The target is a collagenase NC10/endostatin domain-containing protein from Myxococcia.

Target sequence: MGYVQLSRLALPIAMIGLLACSNTDSGSNTGTDAGTDSGVDSGMDSGMDSGMDSGMDSGVSERRMFVTNTVQNANLGGIAGADALCAAQAADANLEGDFKAWLSTRSSSVSDRLTRSSGPYVLVDGTMIANDWDDLVDGSIFAPINLDANGELRSGDVWTGTLATGASYPNDDCAAFTSGTGGIALCGASASTTSTWTENITPACSTGLRLYCIEQ

Starting minibinder sequence: NLDYSDEELEEFLQDFLEYLAENYGPGEAENFAKIFAGSPEQREEALEFIVAEFPDFRAEFERRR

This is the structural model for those sequences.
Amino acid sequence: MGYVQLSRLALPIAMIGLLACSNTDSGSNTGTDAGTDSGVDSGMDSGMDSGMDSGMDSGVSERRMFVTNTVQNANLGGIAGADALCAAQAADANLEGDFKAWLSTRSSSVSDRLTRSSGPYVLVDGTMIANDWDDLVDGSIFAPINLDANGELRSGDVWTGTLATGASYPNDDCAAFTSGTGGIALCGASASTTSTWTENITPACSTGLRLYCIEQ
Amino acid sequence: NLDYSDEELEEFLQDFLEYLAENYGPGEAENFAKIFAGSPEQREEALEFIVAEFPDFRAEFERRR
């Protein structure tokens, strides 16, 4: 218990000062009345909010992605170890669902290994990443994948072994991500929305990087 | 496609950890071994991983059994 989660302490400062930003009714418009209370034309948009996640009633909906809140070198324990880390961080954040790593080795690609959704991929806060698998692997995404399982912003690059098409990087993969010494593997840039989100540069296997995790 | 008895499976896993230790280092073997303390699903995924990613190791193990 001796942990000091002081980082959380900084929250209050956001004093917020600002919520104020909104409540003052400077609405000279306000009309004076009217529509005031039921501010909603009720009945109107019962289905409209489904712009982004709509499969709820059919049982299939968006798939979440997050970045790990830890860094590790490429000695991940292989894809199996990477998947275990993703599952553990999702469980720690109370995310339901089965999360696996966005990680390919030379012989096993995410395109062959992962579920390819026809629905959208989103961050844990709902921000759209891609409309479906084909959009996810077409060389660009709508937003960087830079929130962890708790929705906290993380910086840093990511082991992927994966080209922007979802195929395996064909050269080196740190002994299928079992080695943190000698060699290189492909990484992505978590701040990027271009192909470099997954297909960026090839740092040394000893480099400490994050993983992307993706709901199945 | 592993059709191994429990004893054969344990031998397969132990031989793989020795293979990692010899070819990459003891830290690699130790880290991989932690997966076996996990759930049955994690162990099964680890076995599938070995089969998919280390075919030369698998071929050598099969040749000796």

All structures and binding effects described here are computational predictions, and none was measured experimentally.

The first candidate introduces Q42I/E53Q into helix 3 of the starting design, the initial baseline. Binder Gln42 grazes target Ala84, while Glu53 hydrogen-bonds to target Thr105 and Ser107 and rests against Thr105 and Ala176. With both substitutions in place, predicted binding is weaker than for the baseline. No reliable bound arrangement emerges, and the two effects cannot be separated.

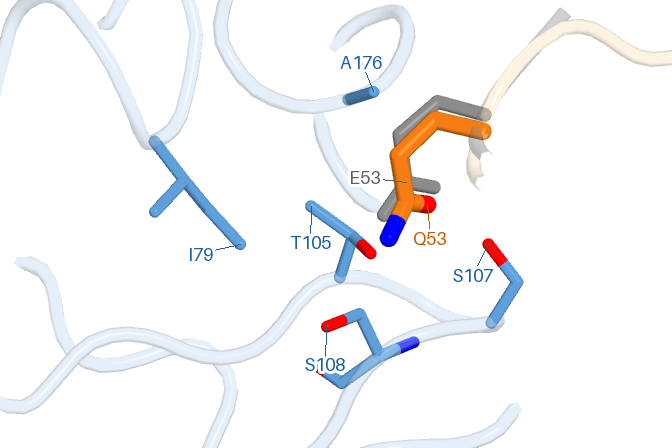
E53Q is shown with the old side chain in gray, the new one in orange, and target residues including Thr105, Ser107 and Ala176 in blue. These views use one predicted model apiece and draw its polar contacts as dashes; the discussion ignores those that don't recur across predictions.

F32Q replaces a helix 2 phenylalanine that lies against target Gly77. Swapping in glutamine is expected to leave a weaker binder. Its placement is uncertain, but a flat ring probably covers the exposed glycine backbone better than a flexible polar chain does.

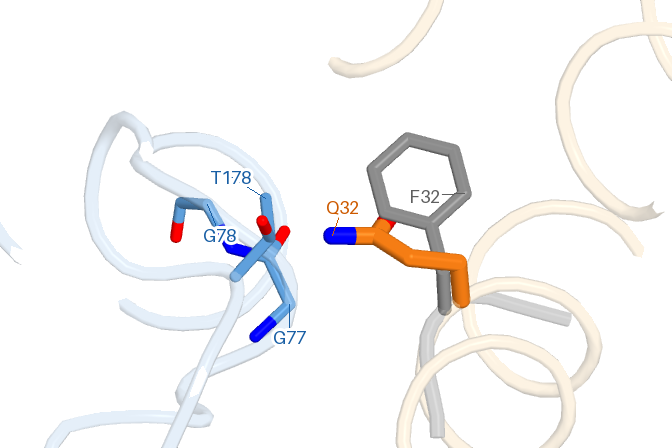
F32Q is shown beside target Gly77, Gly78 and Thr178.

E28P/F54Y alters binder Glu28, which hydrogen-bonds to target Ser179 and the Gly180 backbone, and the loop residue Phe54, which contacts target Thr178. The pair weakens the modelled interaction. No dependable contacts are available. Proline could disturb helix 2 and remove hydrogen bonds, although the tyrosine may also contribute.

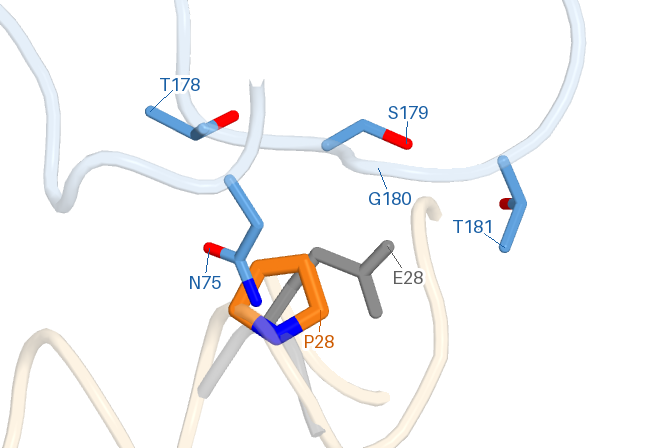
E28P is shown near target Asn75, Ser179 and Gly180.

E53D shortens the binder's acidic side chain that reaches target Thr105 and Ser107. With aspartate in place, computed binding is weaker than for the baseline. The complex is poorly defined, so lost reach is only a possible explanation in this sequence background.

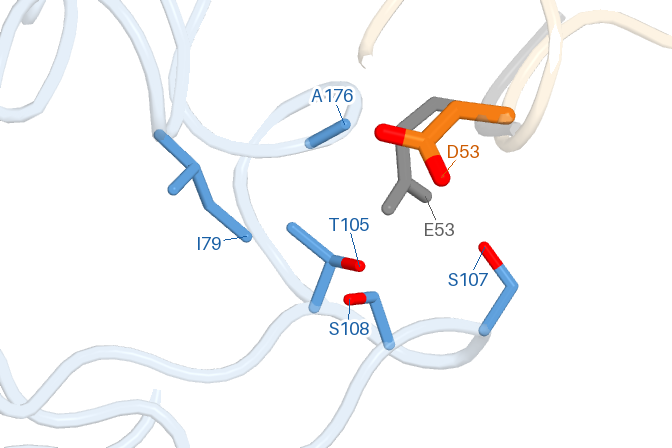
E53D is shown with target Thr105, Ser107 and Ala176.

N31I replaces a helix 2 asparagine that hydrogen-bonds to both the backbone and side chain of target Asn75. Swapping in isoleucine yields a stronger predicted binder, which becomes the baseline. Ile31 sits against Asn75 without those bonds, and the binder shifts: Phe32 gains contact with target Thr178, while Glu28 loses its hydrogen bond to target Ser179. Nonpolar packing in the new position may outweigh the lost polar contacts.

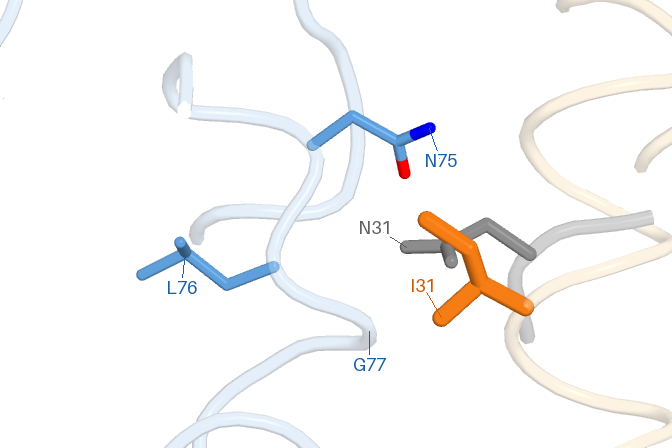
N31I is shown beside target Asn75, Leu76 and Gly77.

E53D is next applied to the Ile31 baseline, where binder Glu53 still bonds to target Thr105 and Ser107. The substitution greatly weakens the predicted interaction. The binder cannot be placed with confidence, again suggesting that the shorter acid fits poorly in this background.

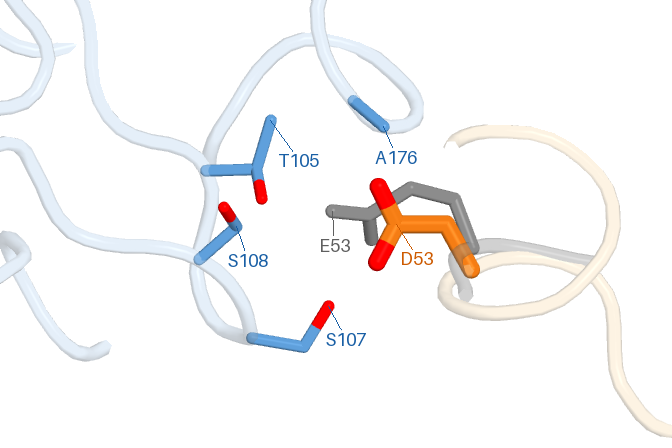
E53D is shown near target Thr105, Ser107, Ser108 and Ala176.

I35V trims a helix 2 side chain that covers target Gly77 and Gly81. With valine in place, modelled binding is weaker than for the baseline. Val35 contacts target Ala80 and Gly81, and binder Phe32 no longer reaches target Thr178. In this setting, the lost packing appears to go uncompensated.

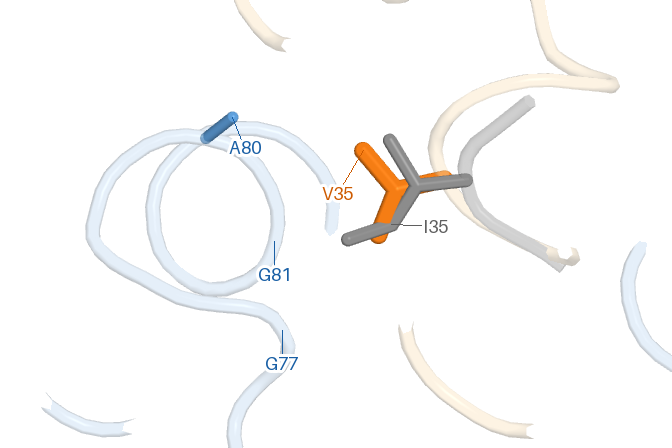
I35V is shown against target Gly77, Ala80 and Gly81.

E53T/F54N changes two binder neighbours: Glu53, which engages target Thr105, Ser107 and Ala176, and Phe54, which meets target Thr178. Swapping in the pair is predicted to leave a much weaker binder. No trustworthy complex results. Loss of the carboxylate, the aromatic ring or both could be responsible.

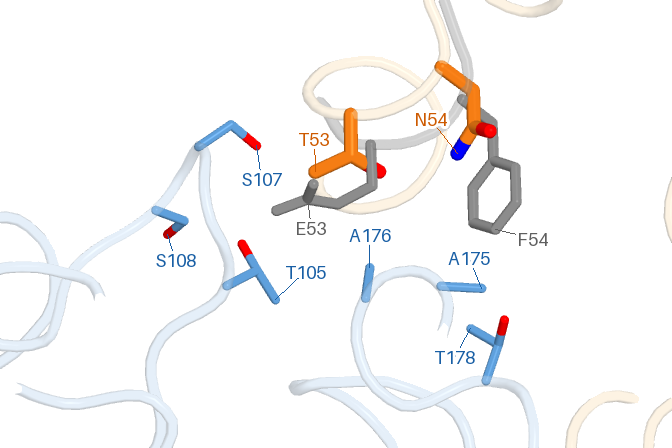
E53T/F54N is shown with target Thr105, Ser107, Ala176 and Thr178.

E28N replaces the helix 2 glutamate, now resting on target Asn75 and Ser179, with a shorter neutral residue. Its computed effect is to weaken the interaction sharply. The new contacts are unresolved, but the length, charge or helix-forming tendency of glutamate may matter here.

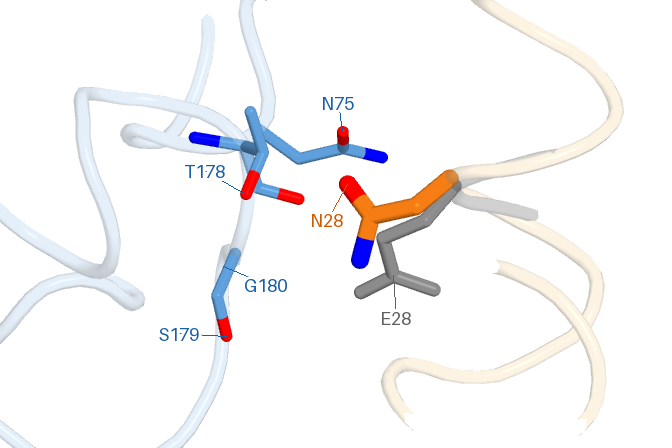
E28N is shown near target Asn75, Thr178 and Ser179.

G27D/E53D adds a side chain at binder Gly27, which brushes target Asn75 from helix 2, and shortens Glu53, the partner of target Thr105 and Ser107. With both in place, predicted binding is stronger, and the pair joins N31I in the baseline. Asp53 keeps the Thr105 hydrogen bond and its packing, despite lying near the like charge of target Asp173. The backbone of binder Ala52 takes over bonding to Ser107.

Because E53D alone fares much worse on the same baseline, Asp27 accounts for the difference between those two candidates. Its marginal contact with target Asn75 does not explain why, although replacing a flexible glycine could steady helix 2. Whether Asp53 itself helps remains unknown.

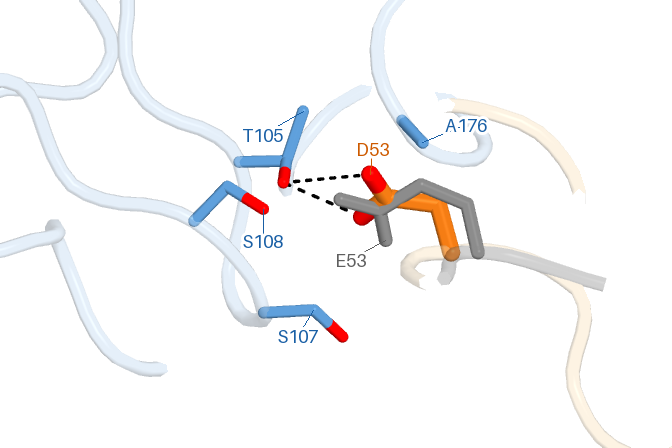
E53D is shown beside target Thr105, Ser107 and Ala176.

D27H puts histidine in place of the binder aspartate that skims target Asn75. The exchange is expected to leave a far weaker binder. No reliable geometry is obtained. Since Asp27 makes so little contact, its charge or its influence near the start of the helix may be what histidine fails to supply.

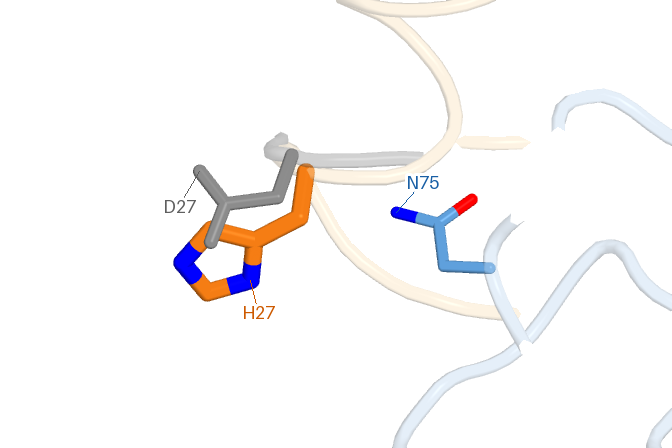
D27H is shown next to target Asn75.

E45R/F49R places two arginines in helix 3. Binder Glu45 contacts target Ala80 and the similarly charged Asp83, while Phe49 nestles among target Gly78, Ile79, Ala176 and Thr178. Together the substitutions greatly weaken the modelled interaction. The bound arrangement is uncertain. A charge in the largely nonpolar site of Phe49 is plausibly costly, but neither substitution is tested alone.

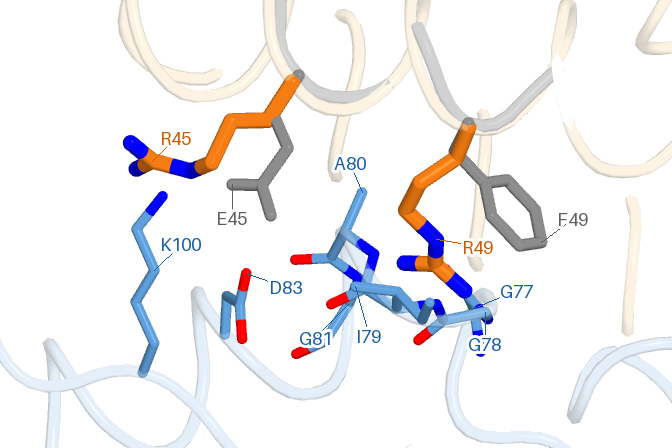
E45R/F49R is shown with target Gly78, Ile79, Ala80, Asp83 and Lys100.

E45L removes the binder's negative charge beside target Ala80 and Asp83. With leucine in place, computed binding is far weaker than for the baseline. New contacts cannot be assigned, but any relief of repulsion is evidently insufficient. Glu45 forms a salt bridge with target Lys100 in the starting model, so an acid may suit the wider surroundings, although that bridge is not seen in this baseline.

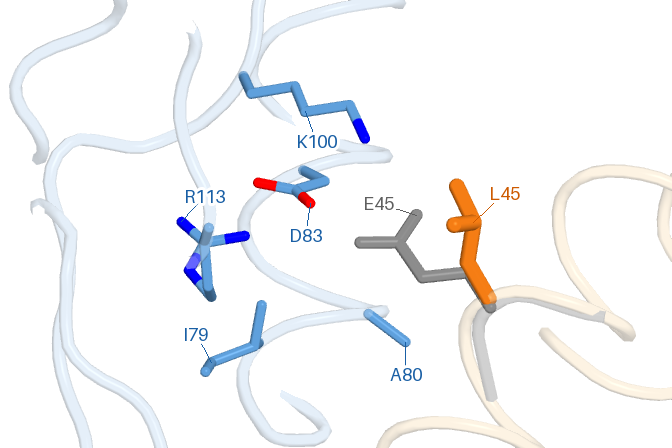
E45L is shown near target Ala80, Asp83 and Lys100.

I31T/F54L reduces two hydrophobic binder side chains, Ile31 against target Asn75 and Phe54 against target Thr178. Swapping in the smaller residues gives a much weaker predicted binder. The complex is not well defined. Reduced nonpolar coverage at either position could account for the decline.

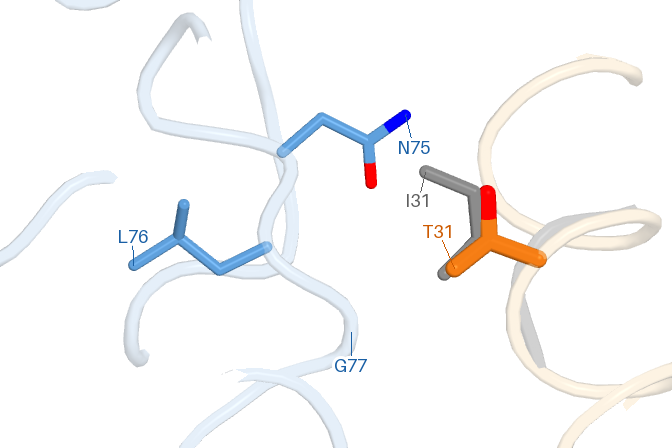
I31T is shown beside target Asn75, Leu76 and Gly77.

I35V is now made on the baseline carrying Asp27 and Asp53, where binder Ile35 touches target Gly77, Ala80 and Gly81. Here it strengthens the predicted interaction and is carried forward. Val35 keeps Ala80 and Gly81 as the binder shifts. Glu28 regains its hydrogen bond to target Ser179 but leaves target Asn75, Phe54 gains target Ala176, and Phe32 loses target Thr178. Valine has the same partners as in the earlier I35V candidate, so the benefit probably comes from repositioning elsewhere.

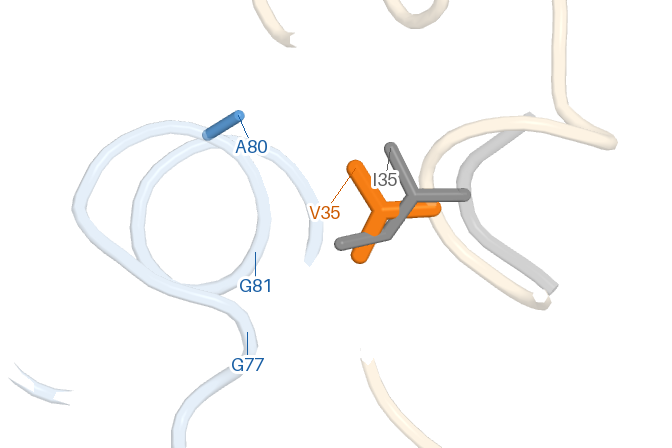
I35V is shown with target Gly77, Ala80 and Gly81.

F49Q replaces the helix 3 ring seated among target Gly78, Ile79, Ala176 and Thr178. With glutamine in place, modelled binding is weaker than for the baseline. Gln49 still touches Gly78 and hydrogen-bonds to the backbones of Ile79 and Ala176. The binder shifts, bringing Phe32 onto target Thr178, bonding Asp53 to target Ser107 and moving Val35 from target Gly81 to Gly77. These gains apparently fail to replace the ring's broad packing.

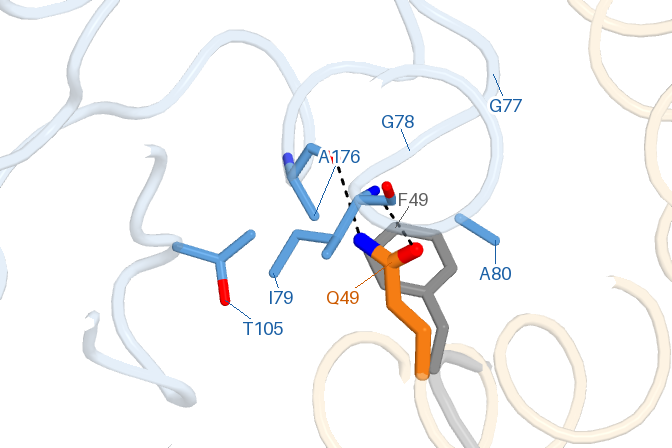
F49Q is shown among target Gly78, Ile79 and Ala176.

The best design overall carries G27D/N31I/I35V/E53D. It has a confidently modelled interface and is predicted to bind far better than the starting design.

Final sequence: NLDYSDEELEEFLQDFLEYLAENYGPDEAEIFAKVFAGSPEQREEALEFIVADFPDFRAEFERRR

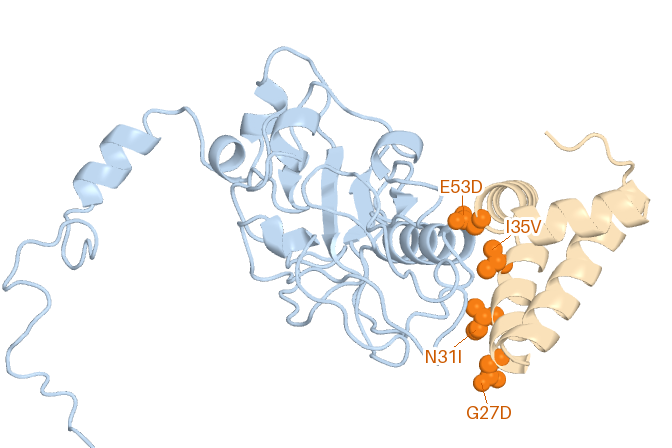
The whole final complex is shown with the target in pale blue, the binder in pale orange and the side chains that differ from the start as orange spheres.

The predictions favor a binder that covers the target's glycine-rich stretch from Asn75 to Gly81, and its loop around Ala176 and Thr178, with nonpolar side chains. On the binder, this means phenylalanine at 32 and 49, where glutamine does worse, and isoleucine at 31. Phe54 adds packing, although it is only ever varied alongside another position. Valine is preferred at 35 only in the background containing Asp27 and Asp53.

Around this core, the predictions favor acidic binder residues: Asp27 near target Asn75, Glu28 bonded to target Ser179, Glu45 beside target Ala80, and an acid at 53 bonded to target Thr105. They argue against histidine at 27, asparagine at 28, leucine at 45, the arginine pair at 45 and 49, and shortening Glu53 without Asp27. Small changes in side-chain length are best judged in the full sequence, because their predicted effect can reverse when other positions change.